The target was a HicB-like antitoxin domain-containing protein from candidate-phyla bacteria. Its binding site combined a helical face with a neighbouring strand and nearby loops.

Target sequence: MAHQKTVLDYRVILKPDKHSGSDKPCYSAFCPTLGLVDDGDTPEEALKNIKNTIRFHLQCLQQENKDIPADRPNEELITITQVPFPLNPLSRLAI

Starting minibinder, 64 residues: PPPPERISDEQAAELIRNAVRIIRYPDMLILVVPDEDGELYRALVRFMSDGSILAARDGPAKPN

Folding the sequences together gives this model.
């Protein structure tokens, strides 16, 4: 059986972060569909790392004959909504 | 990229014992481990439902 060139899509949330116990910047990468987190010193490194971790995870699922979850970007809409909200003058936004 | 390789319990324990960084998930570890030359690399380890252990080398790593 010939393997098709299959490309699976996964959302990744990339956030600036800091290494534990230092001011050295890094990036965390989160794949919500698979519940996987990774990191790197640059955005590109974090994305490369989580891509490799995802691939490994999928290979293991396939060997266990488990279903492989994937995102469906052509059928899903991801958006940002804005909520007008009067803040109390004493309040601060959490960051 | 090559498929994950099966490793023994002792090989997994050696990786964990030598790891300078460990990120733990319920059935998977991301390890940063020195090679024979002391250079750090990422190792991915998964404890499979049948009791076997799979591992893959994921390239060079940094100490933090």
């Amino acid at each position: 059986m010939a393997h098709q060139k299959t490309v699976l899509d996964y959302r990744v949330i990339l956030k600036p972060d800091k290494h534990s116990g230092s001011d050295k910047p890094c990036y965390s990468a989160f794949c919500p569909t698979l519940g996987l987190v990774d990191d790197g010193d640059t955005p590109e490194e974090a994305l490369k790392n989580i891509k490799n971790t995802i691939r490994f995870h999928l290979q293991c699922l396939q060997q266990e004959n488990k279903d492989i979850p994937a995102d469906r970007p052509n059928e899903e809409l991801i958006t940002i909504t804005q909520v007008p909200f009067p803040l109390n003058p004493l309040s601060r936004l959490a960051i | 990229p090559p498929p994950p390789e099966r490793i023994s319990d002792e090989q997994a324990a050696e990786l964990i014992r030598n790891a300078v960084r460990i990120i733990r998930y319920p059935d998977m570890l991301i390890l940063v481990v020195p090679d024979e030359d002391g250079e750090l690399y990422r190792a991915l380890v998964r404890f499979m439902s049948d009791g076997s252990i799979l591992a893959a080398r994921d390239g060079p790593a940094k100490p933090n």

The target's helical face ran from Asn49 to Glu64 and centred on Phe56, while its strand ran from Gly35 to the acidic Asp38 and Asp39. All structures were computer models, and every effect on binding was calculated from them rather than measured. Each mutant was a variant of the parent sequence, meaning the best binder design up to that point.

## Mutant 1: Arg46 and Ala56

Isoleucine went in place of Arg46, and methionine in place of Ala56. Both original residues touched target Phe56, and the arginine also met Cys60 and formed a salt bridge with Glu64. Relative to the parent sequence, this made a poorer predicted binder. No reliable pose emerged, leaving the new contacts unknown.

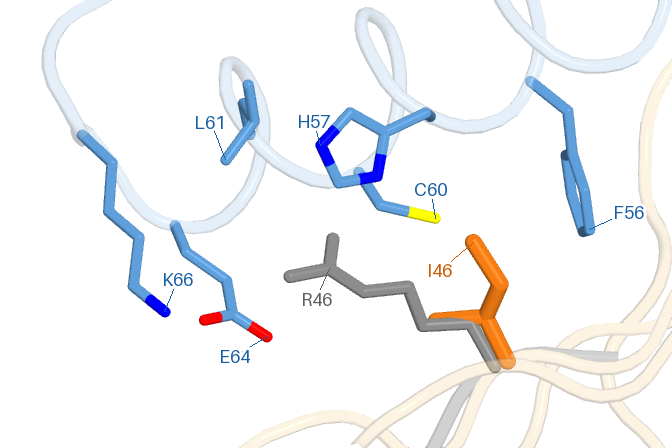
Isoleucine in place of Arg46 near target Phe56, Cys60 and Glu64, with the old side chain gray, the new orange and target residues blue. The close-ups each come from a single predicted structure, whose polar contacts are dashed; only those that persist from model to model count as bonds in the text.

## Mutant 2: Ile30 and Arg42

Tyrosine went in place of both Ile30, which lay against target Thr53, and Arg42, which engaged target Asp38, Asn49 and Thr53. Carrying these mutations, the binder was impaired in modelled binding. Its placement was uncertain, but neutral tyrosine could not have kept the salt bridge to Asp38.

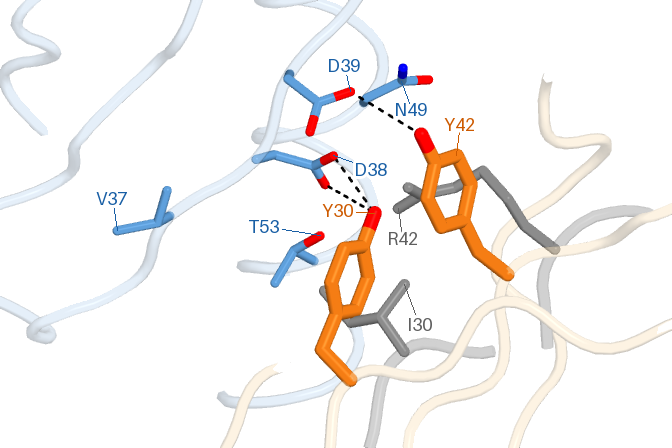
Tyrosines in place of Ile30 and Arg42, near target Asp38, Asn49 and Thr53.

## Mutant 3: Met48 and Asn64

Lysine went in place of Met48, which rested on target Cys60, Gln63 and Glu64, and aspartate in place of Asn64, which touched target His19. Predicted affinity slipped. With no dependable structure, neither new charge could be singled out.

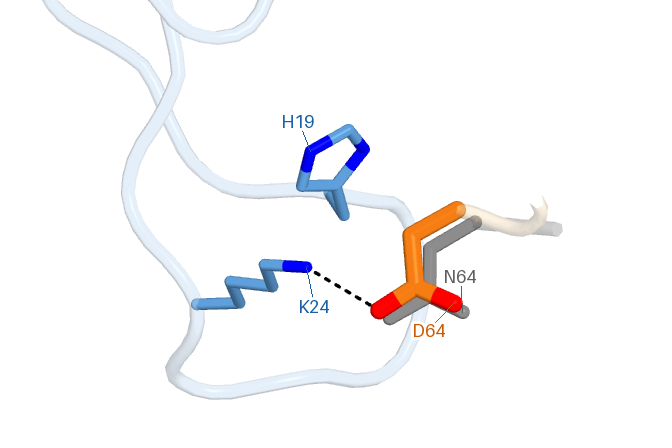
Aspartate in place of Asn64, near target His19 and Lys24.

## Mutant 4: Met28 and Ala56

This mutant had leucine in place of Met28 and arginine in place of Ala56, both neighbours of target Phe56. The pair made a roughly equivalent predicted binder and was not kept. Both still touched Phe56, and the arginine hydrogen-bonded to target Gln59 and the Asn52 backbone. Repulsion from target Arg55 and a lost hydrogen bond between binder Ser49 and target Glu64 may have offset those gains.

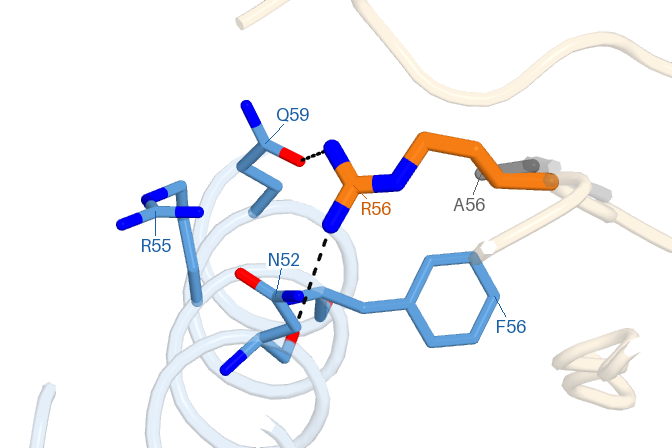
Arginine in place of Ala56, near target Asn52, Arg55, Phe56 and Gln59.

## Mutant 5: Arg21 and Met48

Tyrosine went in place of Arg21, the salt-bridge partner of target Asp39, and serine in place of Met48, which covered target Cys60. The binder was impaired in computed binding and could not be placed confidently. Losing either the charge pair or methionine's bulk could have contributed.

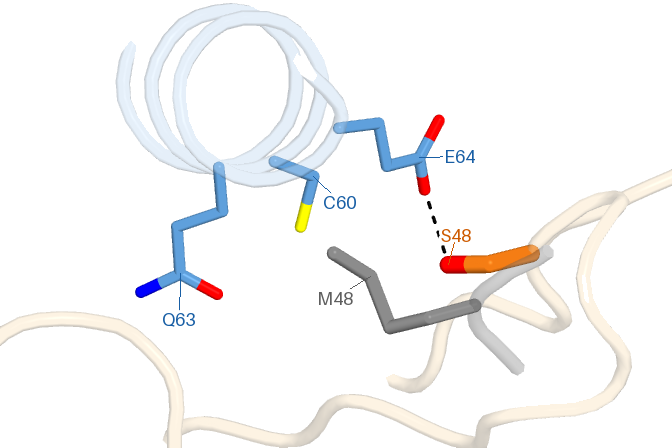
Serine in place of Met48, near target Cys60, Gln63 and Glu64.

## Mutant 6: Arg21 and Asp27

Lysine went in place of Arg21, opposite target Asp39, and asparagine in place of Asp27, a loop residue without lasting target contact. Predicted affinity climbed, and this became the parent sequence. Lysine kept the salt bridge, Asn27 found no stable partner, and binder Lys62 lost its bridge to target Asp41. These contacts did not explain the gain.

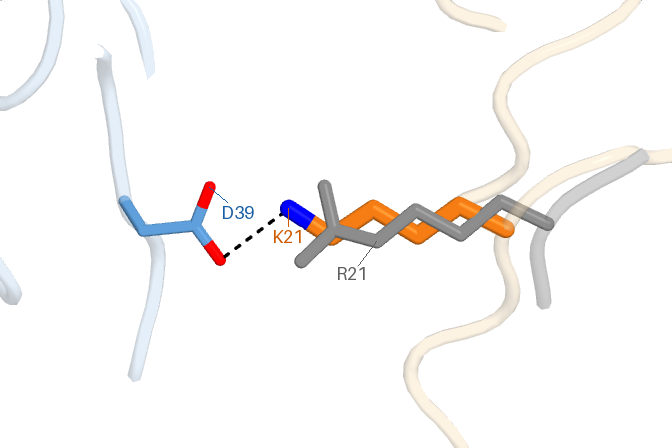
Lysine in place of Arg21, near target Asp39.

## Mutant 7: Arg42 and Met48

Glutamine went in place of Arg42, which paired with target Asp38, and tyrosine in place of Met48, beside target Cys60. Relative to the parent sequence, this made a far poorer predicted binder, with no trustworthy pose. Lost charge or a rigid ring replacing a flexible chain might have been responsible.

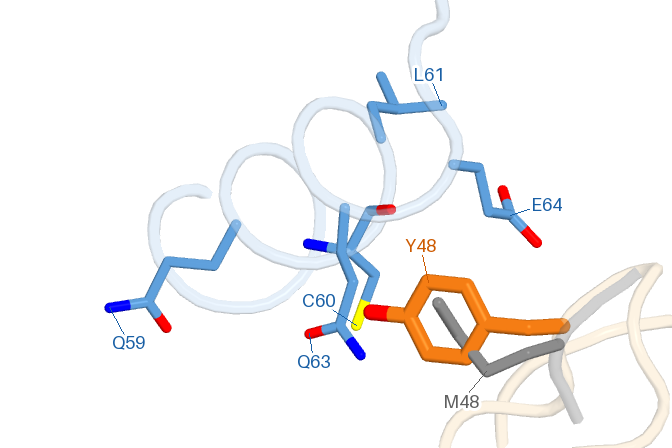
Tyrosine in place of Met48, overlaid on the parent's pose near target Cys60, Gln63 and Glu64.

## Mutant 8: Ile23 and Arg42

Leucine went in place of Ile23, which grazed the target's strand, and tyrosine in place of Arg42, the partner of target Asp38. Carrying both, the binder was severely impaired in predicted binding. Its pose was unresolved, though the missing positive charge was again a plausible cause.

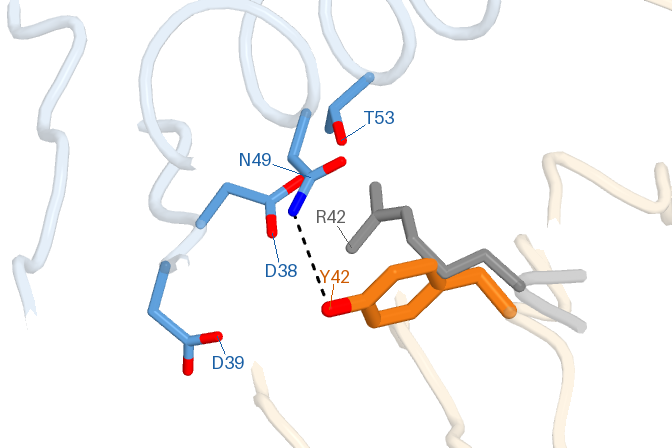
Tyrosine in place of Arg42, near target Asp38, Asn49 and Thr53.

## Mutant 9: Val45 and Ala56

Leucine went in place of Val45, which only brushed target Phe56, and isoleucine in place of Ala56, which sat against it. Computed affinity slipped. The new residues made much the same contacts, offering no clear explanation.

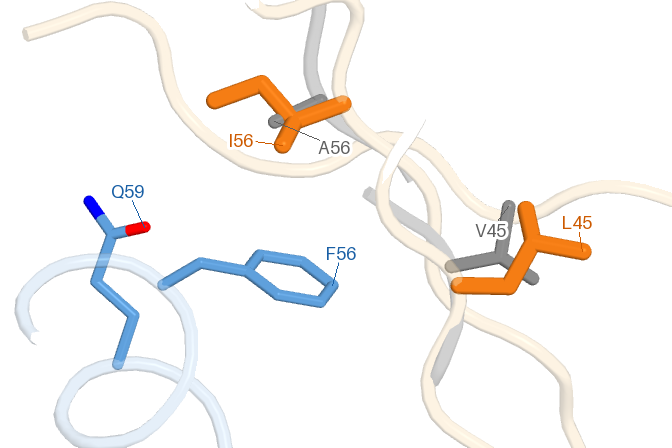
Leucine in place of Val45 and isoleucine in place of Ala56, near target Phe56 and Gln59.

## Mutant 10: Arg46 and Asn64

Isoleucine went in place of both Arg46, which reached target Phe56, His57, Cys60 and Glu64, and Asn64, which had no regular partner in this parent. The result was a much poorer predicted binder that could not be positioned reliably. Short, nonpolar isoleucine probably could not reproduce arginine's combination of reach and charge.

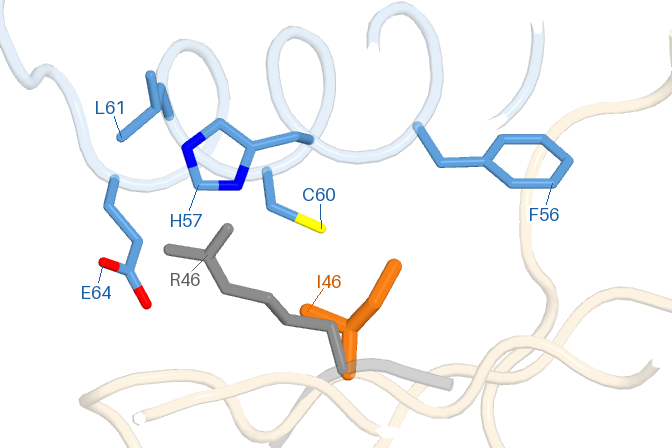
Isoleucine in place of Arg46, near target Phe56, His57, Cys60 and Glu64.

## Mutant 11: Ala12 and Tyr25

Leucine went in place of Ala12, a helix residue without sustained target contact, and asparagine in place of Tyr25, which touched target Leu36 and hydrogen-bonded to the Val37 backbone. Carrying these, the binder was greatly improved in modelled binding and became the parent sequence.

Leu12 stayed out of the interface, while Asn25 kept both contacts and also nestled against Val37. Binder Met28 gained contact with target Thr53 and His57, and binder Asn64 hydrogen-bonded to target His19. The smaller asparagine may have let the proteins settle closer, although its effect was not isolated.

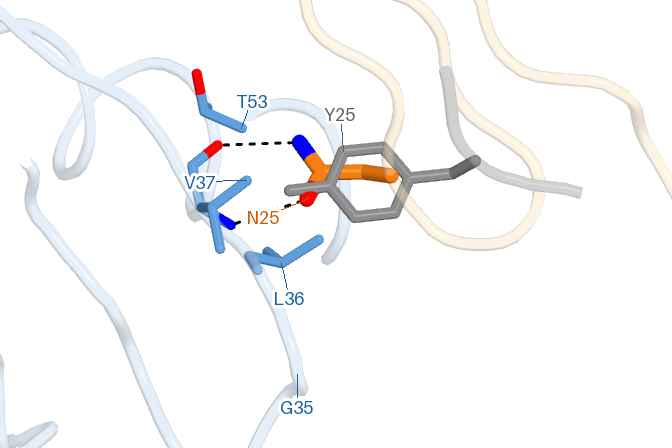
Asparagine in place of Tyr25, near target Leu36 and Val37.

## Mutant 12: Lys21 and Asn25

Arginine went in place of Lys21, paired with target Asp39, and threonine in place of Asn25, bonded to target Val37. Predicted affinity fell steeply. Arginine kept the salt bridge, but threonine only skimmed target Gly35 and Val37, perhaps being too short to make the backbone hydrogen bond.

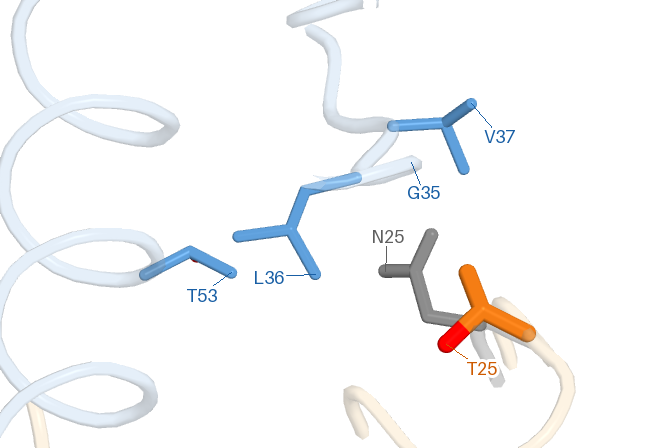
Threonine in place of Asn25, near target Gly35, Leu36 and Val37.

## Mutant 13: Pro26 and Ser49

Histidine went in place of Pro26, which scarcely met target Gly35, and asparagine in place of Ser49, whose backbone and side chain both hydrogen-bonded to target Glu64. These loop mutations made a poorer predicted binder. Histidine stayed peripheral, while asparagine leaned on Glu64 but kept only the backbone bond. Binder Asn64 also lost its bond to target His19, though neither loss was clearly the cause.

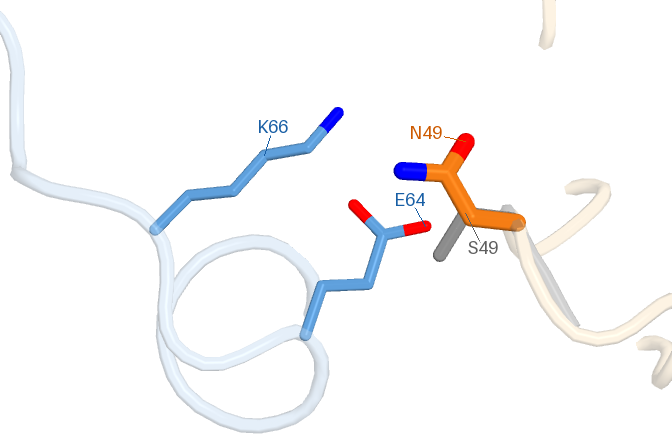
Asparagine in place of Ser49, near target Glu64 and Lys66.

## Mutant 14: Pro1 and Pro4

Leucine went in place of Pro1, which touched target Asn52 and Arg55, and tyrosine in place of Pro4, which touched target Phe56 and Gln59. The binder was essentially unchanged in computed binding, so the parent stood. Leucine met target Gln59, while tyrosine lay against Phe56 and hydrogen-bonded to Gln63. Losing a bond from binder Ser49 to target Glu64, and binder Leu54's contact with target Cys60, may have cancelled any benefit.

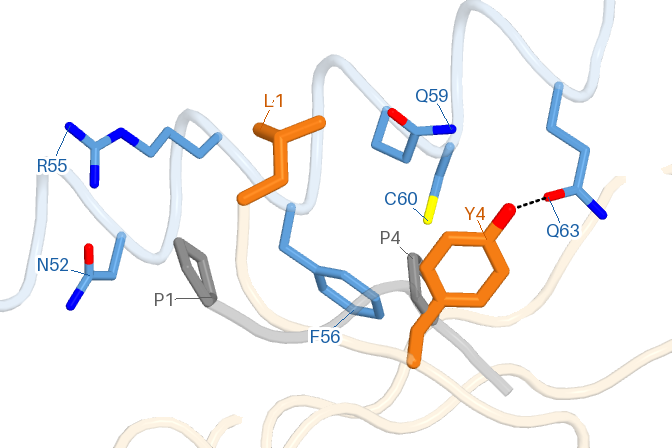
Leucine in place of Pro1 and tyrosine in place of Pro4, near target Phe56, Gln59 and Gln63.

## Mutant 15: Asp37 and Ser49

Glutamate went in place of both Asp37, which lacked a consistent target contact, and Ser49, bonded to target Glu64. Predicted affinity was about preserved, and the parent was retained. Glu37 remained unengaged. Glu49 kept the backbone bond and formed a salt bridge with target Lys66, possibly balanced by repulsion from Glu64 and lost hydrogen bonds to Glu64 and target His19.

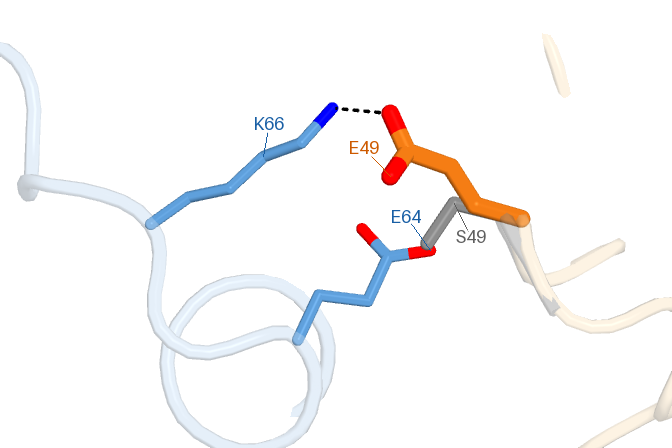
Glutamate in place of Ser49, near target Glu64 and Lys66.

## Mutant 16: Lys21 and Asn25

Arginine in place of Lys21 and tyrosine in place of Asn25 restored the starting residues opposite target Asp39 and Val37. Relative to the parent sequence, this made a far poorer predicted binder. Both positions kept their contacts, but binder Met28 lost target His57 and binder Asn64 lost its bond to target His19. This suggested a subtly altered fit, for which Leu12 and Asn27, both still present, could not compensate.

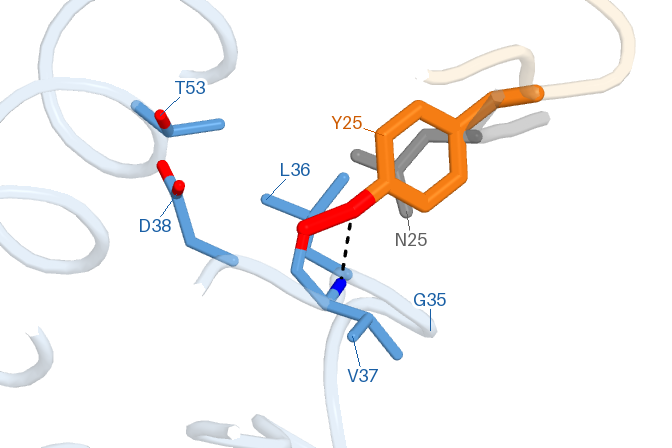
Tyrosine in place of Asn25, near target Leu36, Val37 and Thr53.

## Mutant 17: Asn25 and Arg42

Methionine went in place of Asn25, bonded to target Val37, and asparagine in place of Arg42, which held target Asp38 and Thr53. The binder was strongly impaired in modelled binding. Methionine touched target Leu36 and Val37 without the hydrogen bond, and Asn42 merely grazed target Asn49. Losing these polar anchors likely explained the drop.

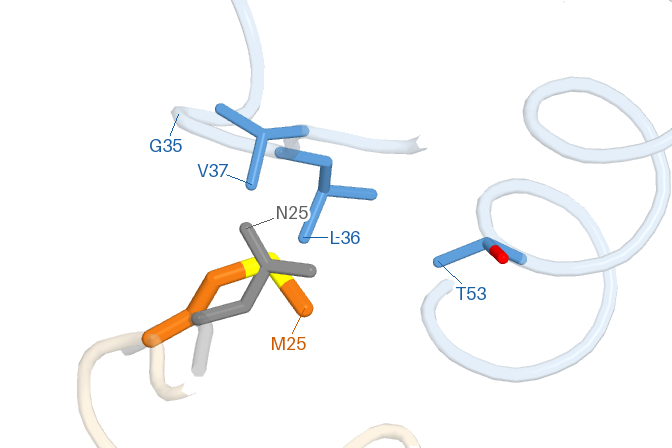
Methionine in place of Asn25, near target Leu36 and Val37.

## Mutant 18: Ile23 and Arg42

Phenylalanine went in place of Ile23, at the fringe of the target's strand, and threonine in place of Arg42, opposite target Asp38. Predicted affinity dropped sharply. No convincing pose emerged, but the result fitted a need for arginine's length and charge.

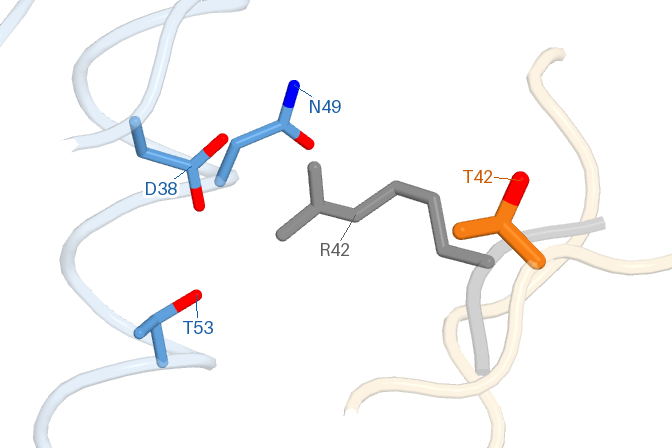
Threonine in place of Arg42, overlaid on the parent's pose near target Asp38, Asn49 and Thr53.

## What the predictions favored

The best design was mutant 11, predicted to bind far better than the start through a confidently modelled interface. It carried leucine in place of Ala12, lysine in place of Arg21, asparagine in place of Tyr25 and asparagine in place of Asp27.

Final sequence: PPPPERISDEQLAELIRNAVKIIRNPNMLILVVPDEDGELYRALVRFMSDGSILAARDGPAKPN

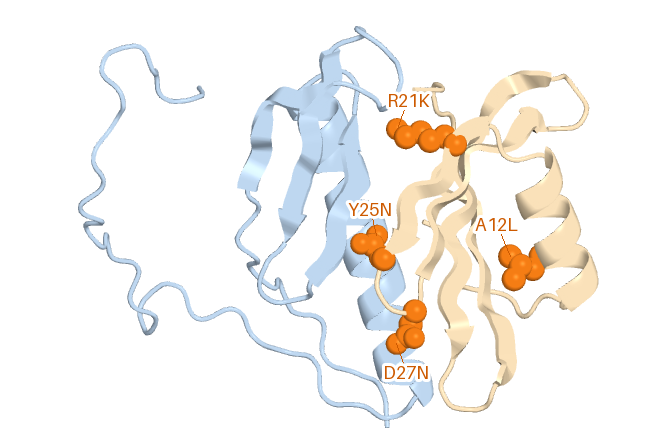
The final complex, with the target pale blue, the binder pale orange and side chains differing from the start as orange spheres.

Because mutations came in pairs, individual preferences remained inferences. Along the target's strand, the predictions favored positive binder residues, Lys21 and Arg42, facing Asp39 and Asp38, and a compact amide, Asn25, bonding to the Val37 backbone. On the helical face, they favored nonpolar binder residues Pro4, Met28, Leu44 and Ala56 around target Phe56, flexible Met48 over target Cys60, and long, charged Arg46 with small, polar Ser49 engaging target Glu64.

The changes to avoid were replacements of binder Arg42, Arg46, Met48 or Asn25, since every mutant that removed one fared worse. New polar contacts from binder positions 4, 49 and 56 came with losses elsewhere and brought no net predicted gain.